How does a binder grip a surface where greasy side chains lie among carboxylates and exposed loop backbone? This site on a CopG family transcriptional regulator posed that problem for a nanobody, because covering polar groups costs them their water unless new partners are supplied. All structures and binding changes below were computational predictions, not observations.

Target: MASAQQFNSPGCSCCEQYASYLRENITGDLSETVPDDIQAVKQEYGIPEDLQSCHTLVLTDYVVEGHVPVEVIARLLDENPPIDGVALPGMPSGTPGMGGEKDGSLSIYAIDGDKAGAEYTEV

Starting nanobody: QLQLVESGGGLVQAGGSMRLSCAASRNIILSSVGWHRQAPGKQRELVAKILLRRIDYADSVKGRFTISRDNTKNTVYLQMNSLKVEDTAVYYCAALDLYTGDRYWGQGTQVTVSS

Numbering is sequential along each chain, not by an antibody scheme. Substituted residues are always the nanobody's, and their contact partners the target's.

The first variant combined Leu52Asn, Arg53Lys and Leu98Thr. In CDR2, Leu52 had rested on target Tyr45 and Val58, while Arg53 had salt-bridged Asp61 and hydrogen-bonded to Tyr62, Asn80 and the Pro81 backbone. In CDR3, Leu98 had touched Phe7, Glu44 and Tyr45. The modelled interface improved, making this the current lead.

In a shifted pose, Asn52 hydrogen-bonded to the backbone of target Leu59 and Thr60. Lys53 kept arginine's hydrogen bonds without the salt bridge, and Thr98 met Gln5 and Phe7, its backbone bonding to Thr33. Nanobody Leu30 gained contacts, while Lys49 lost its salt bridge to target Glu44. Satisfying the target's loop backbone plausibly helped, but no substitution could be credited alone.

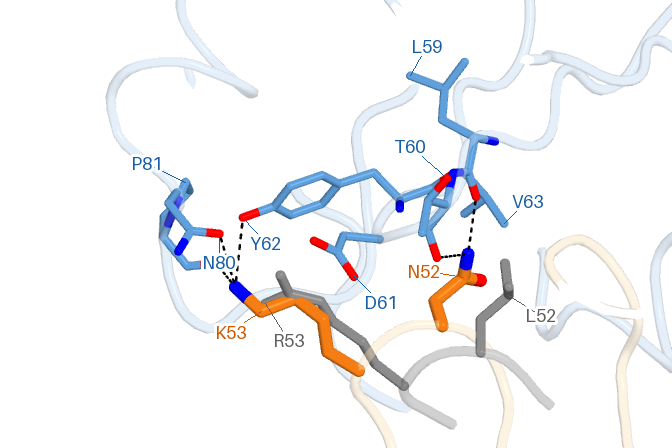
Arg53Lys and Leu52Asn near target Leu59 to Val63, Asn80 and Pro81, with old side chains gray, new ones orange and target residues blue. Only one of the repeated predictions is pictured each time, with dashes for its possible hydrogen bonds; the text counts only contacts that most of the models share.

Next came Leu51Pro, Arg54Tyr and Gly101Asn. Leu51 had touched target Tyr45, Arg54 had paired with Asp84 and Asp112, and Gly101 had only grazed the surface. The predicted effect was strongly negative, and no reliable pose emerged. Proline may have distorted CDR2, or the salt bridges may have been missed.

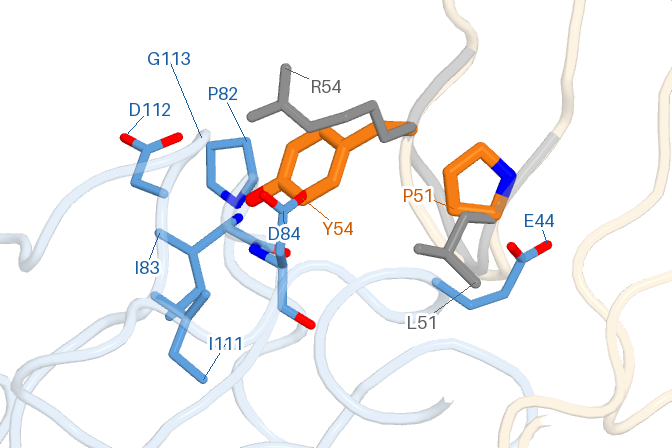
Arg54Tyr and Leu51Pro overlaid on the earlier pose, near target Glu44, Asp84 and Asp112.

Leu30Phe, Asn52Leu and Thr98Pro altered every CDR. Leu30, in CDR1, had nestled against target Ser3, Ala4, Gln5 and Leu59, Asn52 had held the loop backbone, and Thr98 had bonded to Thr33. The modelled interface deteriorated sharply, leaving the placement uncertain. Added bulk, a lost amide and proline's missing backbone NH were all possible causes.

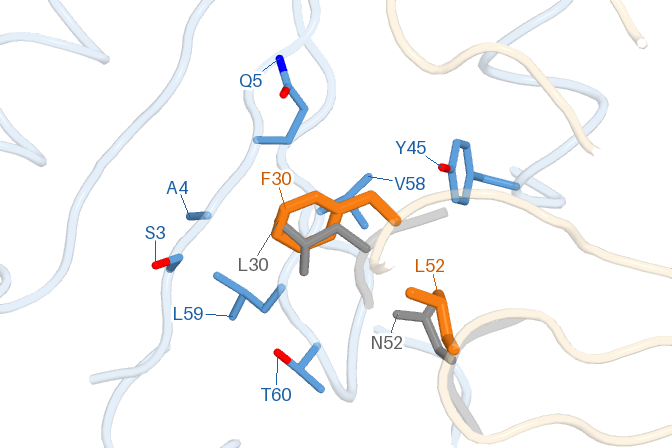
Leu30Phe and Asn52Leu near target Ser3 to Gln5, Tyr45 and Val58 to Thr60.

Asp56His changed a CDR2 residue with no persistent target contact. It was predicted to be harmful. Histidine found no partner either, yet nanobody Lys53 lost its bonds to target Tyr62 and Pro81. The contacts did not explain this apparently indirect effect.

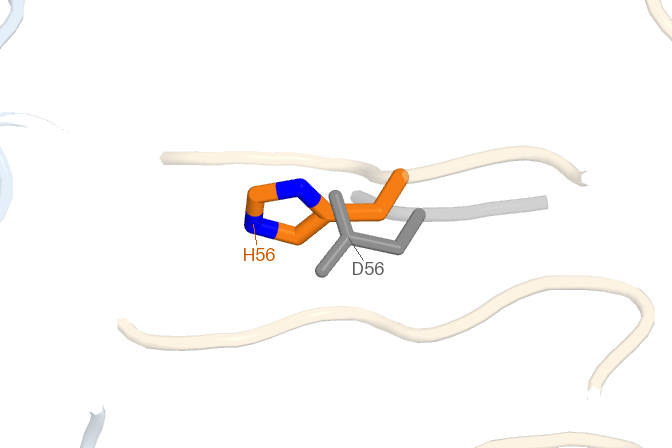
Asp56His, with no target residue close enough to draw.

Another variant joined Ile29Ala, at a residue touching target Thr60, with the reversions Asn52Leu and Lys53Arg, at residues lying against Asp61 and Tyr62. The predicted effect was negative. Ala29 made no stable contact, Leu52 packed without the backbone hydrogen bonds, and Arg53 missed Pro81. A looser hold on these target loops was the likely cost.

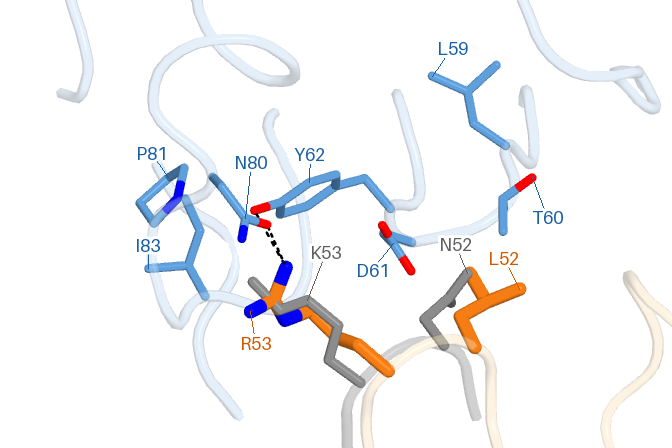
Lys53Arg and Asn52Leu near target Leu59 to Tyr62, Asn80 and Pro81.

Leu51Asp, Thr100Phe and Gly101Arg replaced the leucine on target Tyr45 and two CDR3 residues skimming Thr33 and Pro35. Together they were predicted to be very harmful, yielding no trustworthy complex. A carboxylate against an aromatic ring was one suspect, and crowding in CDR3 another.

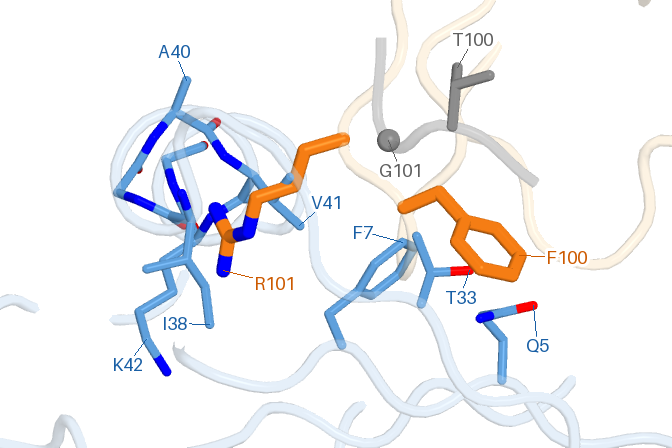
Thr100Phe and Gly101Arg overlaid on the earlier pose, near target Phe7, Thr33 and Val41.

Asn52Asp exchanged the amide that bonded to the backbone of target Leu59 and Thr60 for a carboxylate. The modelled interface deteriorated severely, with no dependable pose. Aspartate has nearly the same shape but cannot donate side-chain hydrogen bonds, and target Asp61 probably repelled it.

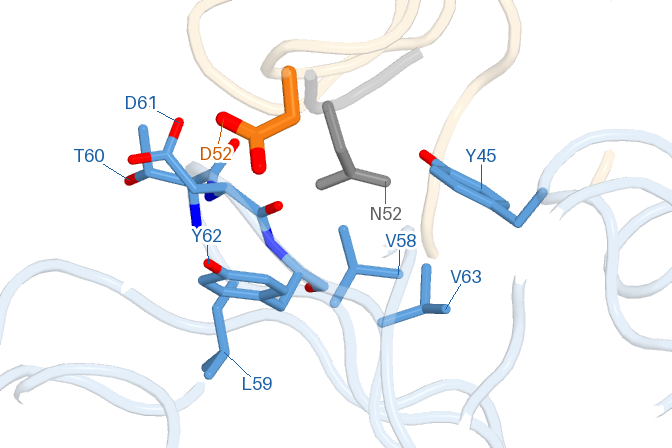
Asn52Asp overlaid on the earlier pose, near target Tyr45 and Val58 to Val63.

With Lys53His, the residue at stake had reached target Tyr62, Asn80 and the Pro81 backbone. The predicted effect was negative. His53 still lay against Asp61 and Tyr62 but hydrogen-bonded only to the Asp61 backbone, suggesting that it lacked lysine's reach.

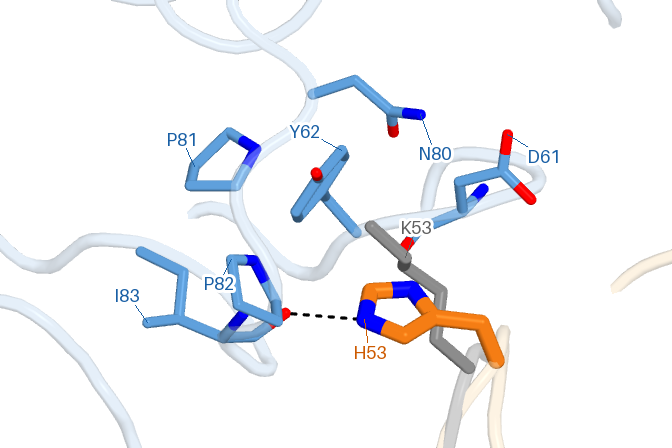
Lys53His near target Asp61, Tyr62, Asn80 and Pro81.

Ile29Val, Leu30Ile and Thr100Ser were conservative substitutions at residues that had, respectively, touched target Thr60, covered Ser3 to Gln5, and brushed Thr33. The modelled interface deteriorated. Val29 retained Thr60, but Ile30 lost Ala4, and nanobody Thr98 let go of target Phe7 and Thr33. Small shape changes seemed to spread beyond their own positions.

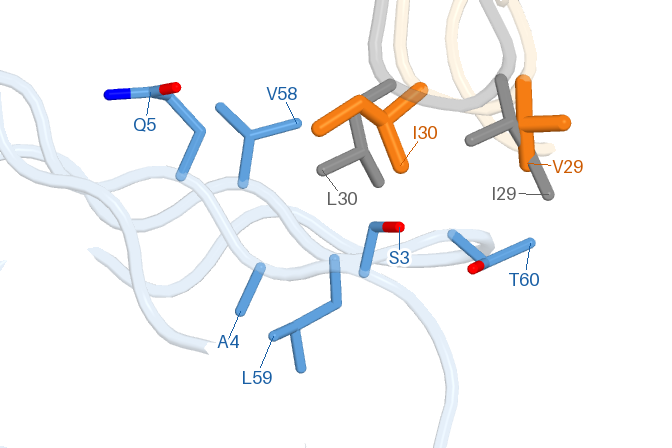
Leu30Ile and Ile29Val near target Ser3 to Gln5 and Val58 to Thr60.

Leu51Trp, Lys53Tyr and Thr100Asn changed the leucine on target Tyr45, the lysine bonded to Tyr62, Asn80 and Pro81, and a peripheral threonine. The combination was predicted to be harmful. Trp51 added contacts with Tyr62 and Val63, but Tyr53 hardly engaged the target. Extra packing apparently failed to repay the lost hydrogen bonds.

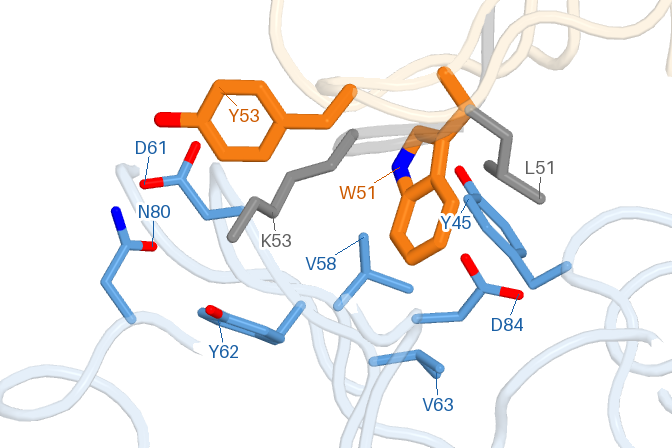
Lys53Tyr and Leu51Trp near target Tyr45, Asp61, Tyr62, Val63 and Asn80.

Arg103Gln, in CDR3, replaced a salt-bridge partner of Glu44 on a target helix. The predicted effect was strongly negative, and the nanobody could not be placed with confidence. Neutral, shorter glutamine cannot reproduce that charge pair, which was probably an anchor.

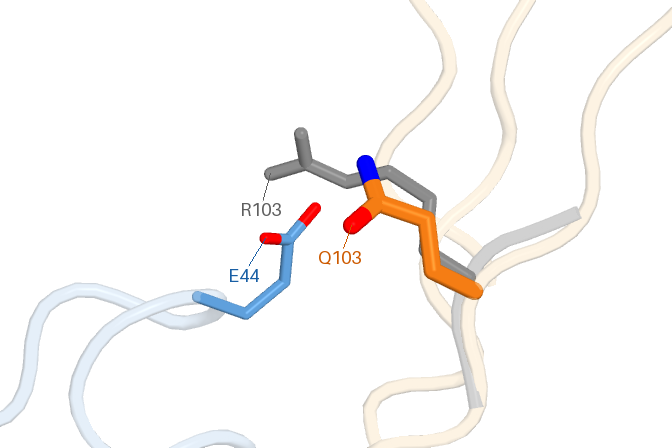
Arg103Gln overlaid on the earlier pose, beside target Glu44.

Leu30Arg changed the side chain lodged between target Ser3 to Gln5 and Leu59. The modelled interface deteriorated badly and had no well-defined pose. This spot presumably could not accommodate a long, charged group.

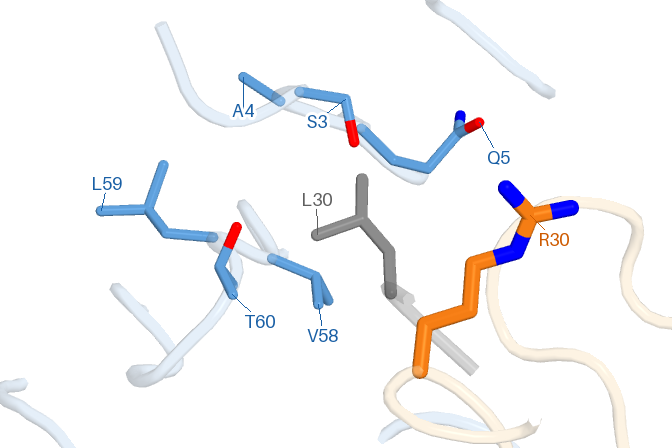
Leu30Arg near target Ser3 to Gln5 and Val58 to Thr60.

Asn52Tyr put an aromatic ring where the amide had met the backbone of target Leu59 and Thr60. It was predicted to be highly harmful. No convincing complex formed, perhaps because tyrosine was too large to sit against the loop.

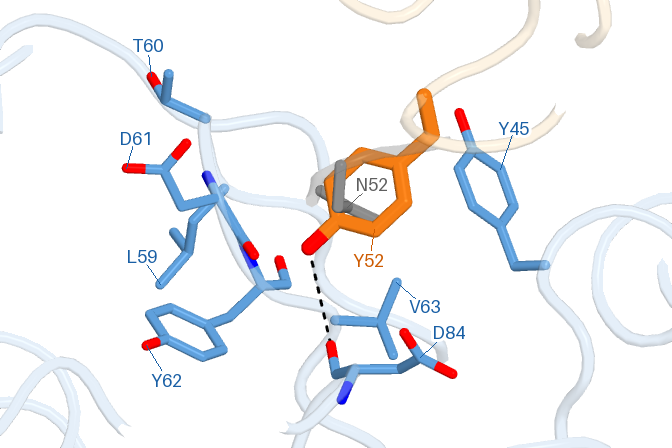
Asn52Tyr near target Tyr45, Leu59 to Val63 and Asp84.

Ser32Asp, Arg54Lys and Thr100Val followed. Ser32 had hydrogen-bonded to target Glu44, Arg54 had bridged Asp84 and Asp112, and Thr100 had sat at the rim. The predicted effect was heavily negative, with the pose unresolved. Repulsion between the new aspartate and target Glu44 was plausible, though lysine may also have bridged less well.

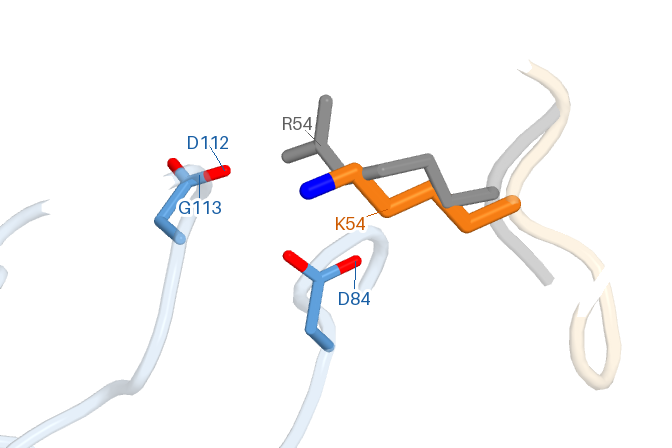
Arg54Lys overlaid on the earlier pose, near target Asp84, Asp112 and Gly113.

Leu51Val shortened the side chain resting on target Tyr45. The modelled interface improved greatly, and this variant became the current lead. Val51 touched the same tyrosine, so the contacts offered no explanation. A compact, beta-branched residue may have fitted more comfortably or steadied CDR2.

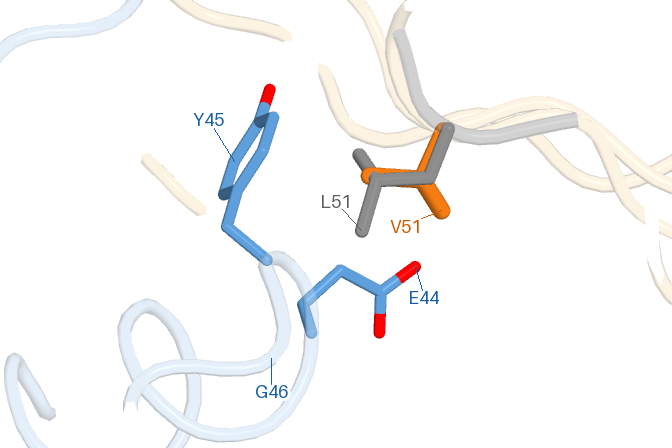
Leu51Val near target Glu44, Tyr45 and Gly46.

On that background, Thr98Val swapped a hydroxyl for a methyl in the residue contacting target Gln5, Phe7 and Thr33. The predicted effect was negative. Val98 kept only Gln5, while nanobody Asn52 traded its bonds to target Leu59 and Thr60 for Asp84 and the Tyr45 backbone. The hydroxyl may have helped set the binding orientation.

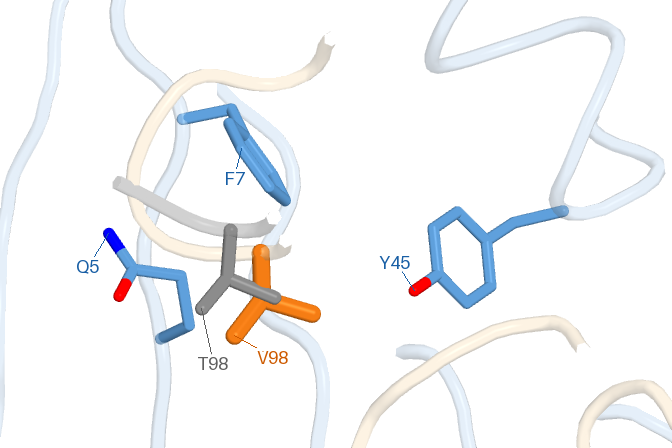
Thr98Val near target Gln5, Phe7 and Tyr45.

Leu30Ile was then made alone, where leucine had contacted target Ser3, Ala4, Gln5, Val58 and Leu59. The modelled interface deteriorated markedly. Ile30 gained Thr60 but lost Ala4, Val58 and Leu59, and nanobody Asn52 lost its bonds to the target backbone. Since these side chains are isomers, shape seemed to matter beyond hydrophobicity.

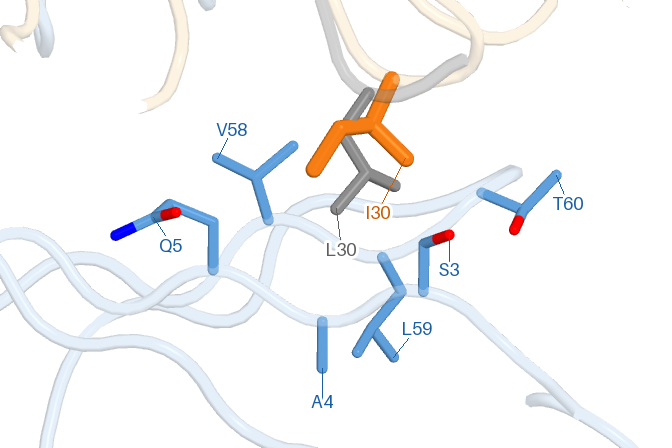
Leu30Ile near target Ser3 to Gln5 and Val58 to Thr60.

Thr100Tyr enlarged a residue that had lightly brushed target Thr33, Pro35 and Asp36. It was predicted to be harmful. Tyrosine remained similarly peripheral, leaving the reason unclear.

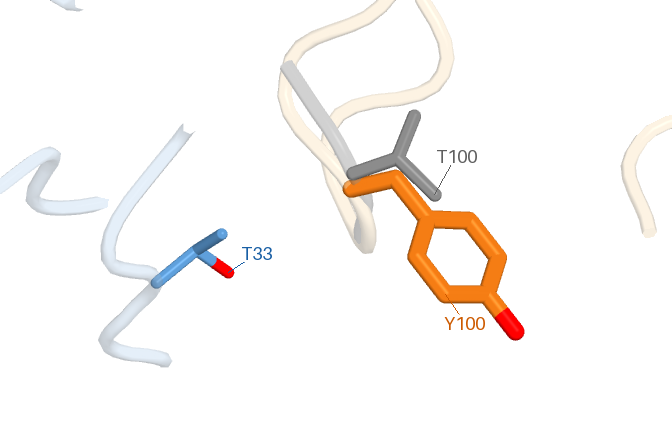
Thr100Tyr beside target Thr33.

Thr98Asn placed an amide where threonine had touched target Gln5 and Phe7 and bonded to Thr33. The predicted effect was negative. Asn98 hydrogen-bonded to Gln5 but, like valine, gave up Phe7 and Thr33. Threonine's branching and polarity may have been needed together.

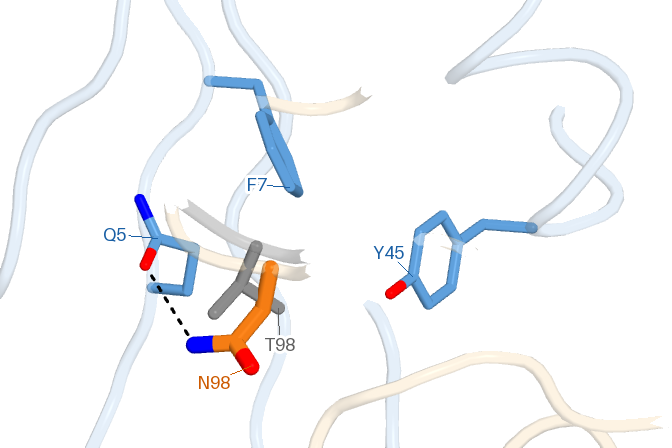
Thr98Asn near target Gln5, Phe7 and Tyr45.

The best design carried Leu51Val, Leu52Asn, Arg53Lys and Leu98Thr. Its interface was confidently modelled and greatly improved over the start.

Final nanobody: QLQLVESGGGLVQAGGSMRLSCAASRNIILSSVGWHRQAPGKQRELVAKIVNKRIDYADSVKGRFTISRDNTKNTVYLQMNSLKVEDTAVYYCAALDTYTGDRYWGQGTQVTVSS

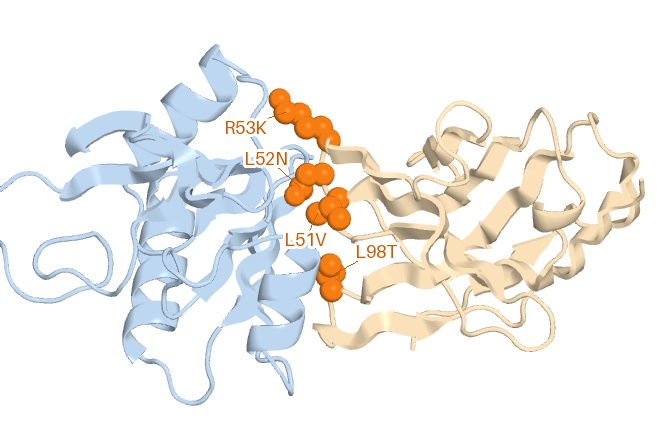
The final complex, with the target pale blue, the nanobody pale orange and side chains differing from the start as orange spheres.

Overall, the predictions favored closely fitted hydrophobic residues among specific polar partners. For packing, that meant nanobody Leu30 against target Ser3 to Gln5, Val58 and Leu59, a compact Val51 on Tyr45, and Thr98 beside Phe7 and Thr33. The target's loops were best served by a small, neutral hydrogen-bond donor at nanobody position 52 and a long, flexible lysine at 53. Target Glu44 was met by nanobody Arg103 and Ser32, and target Asp84 and Asp112 by Arg54, although of those three only Arg103 was tested alone.

The predictions disfavored charge or altered branching at nanobody position 30, an acid or aromatic ring at 52, histidine at 53, and loss of charge at 103. Prolines and new acids facing the target helix also fared poorly, but only in combinations. Even nanobody Asp56 and Thr100, with little or no target contact, were better kept than replaced in the variants tried.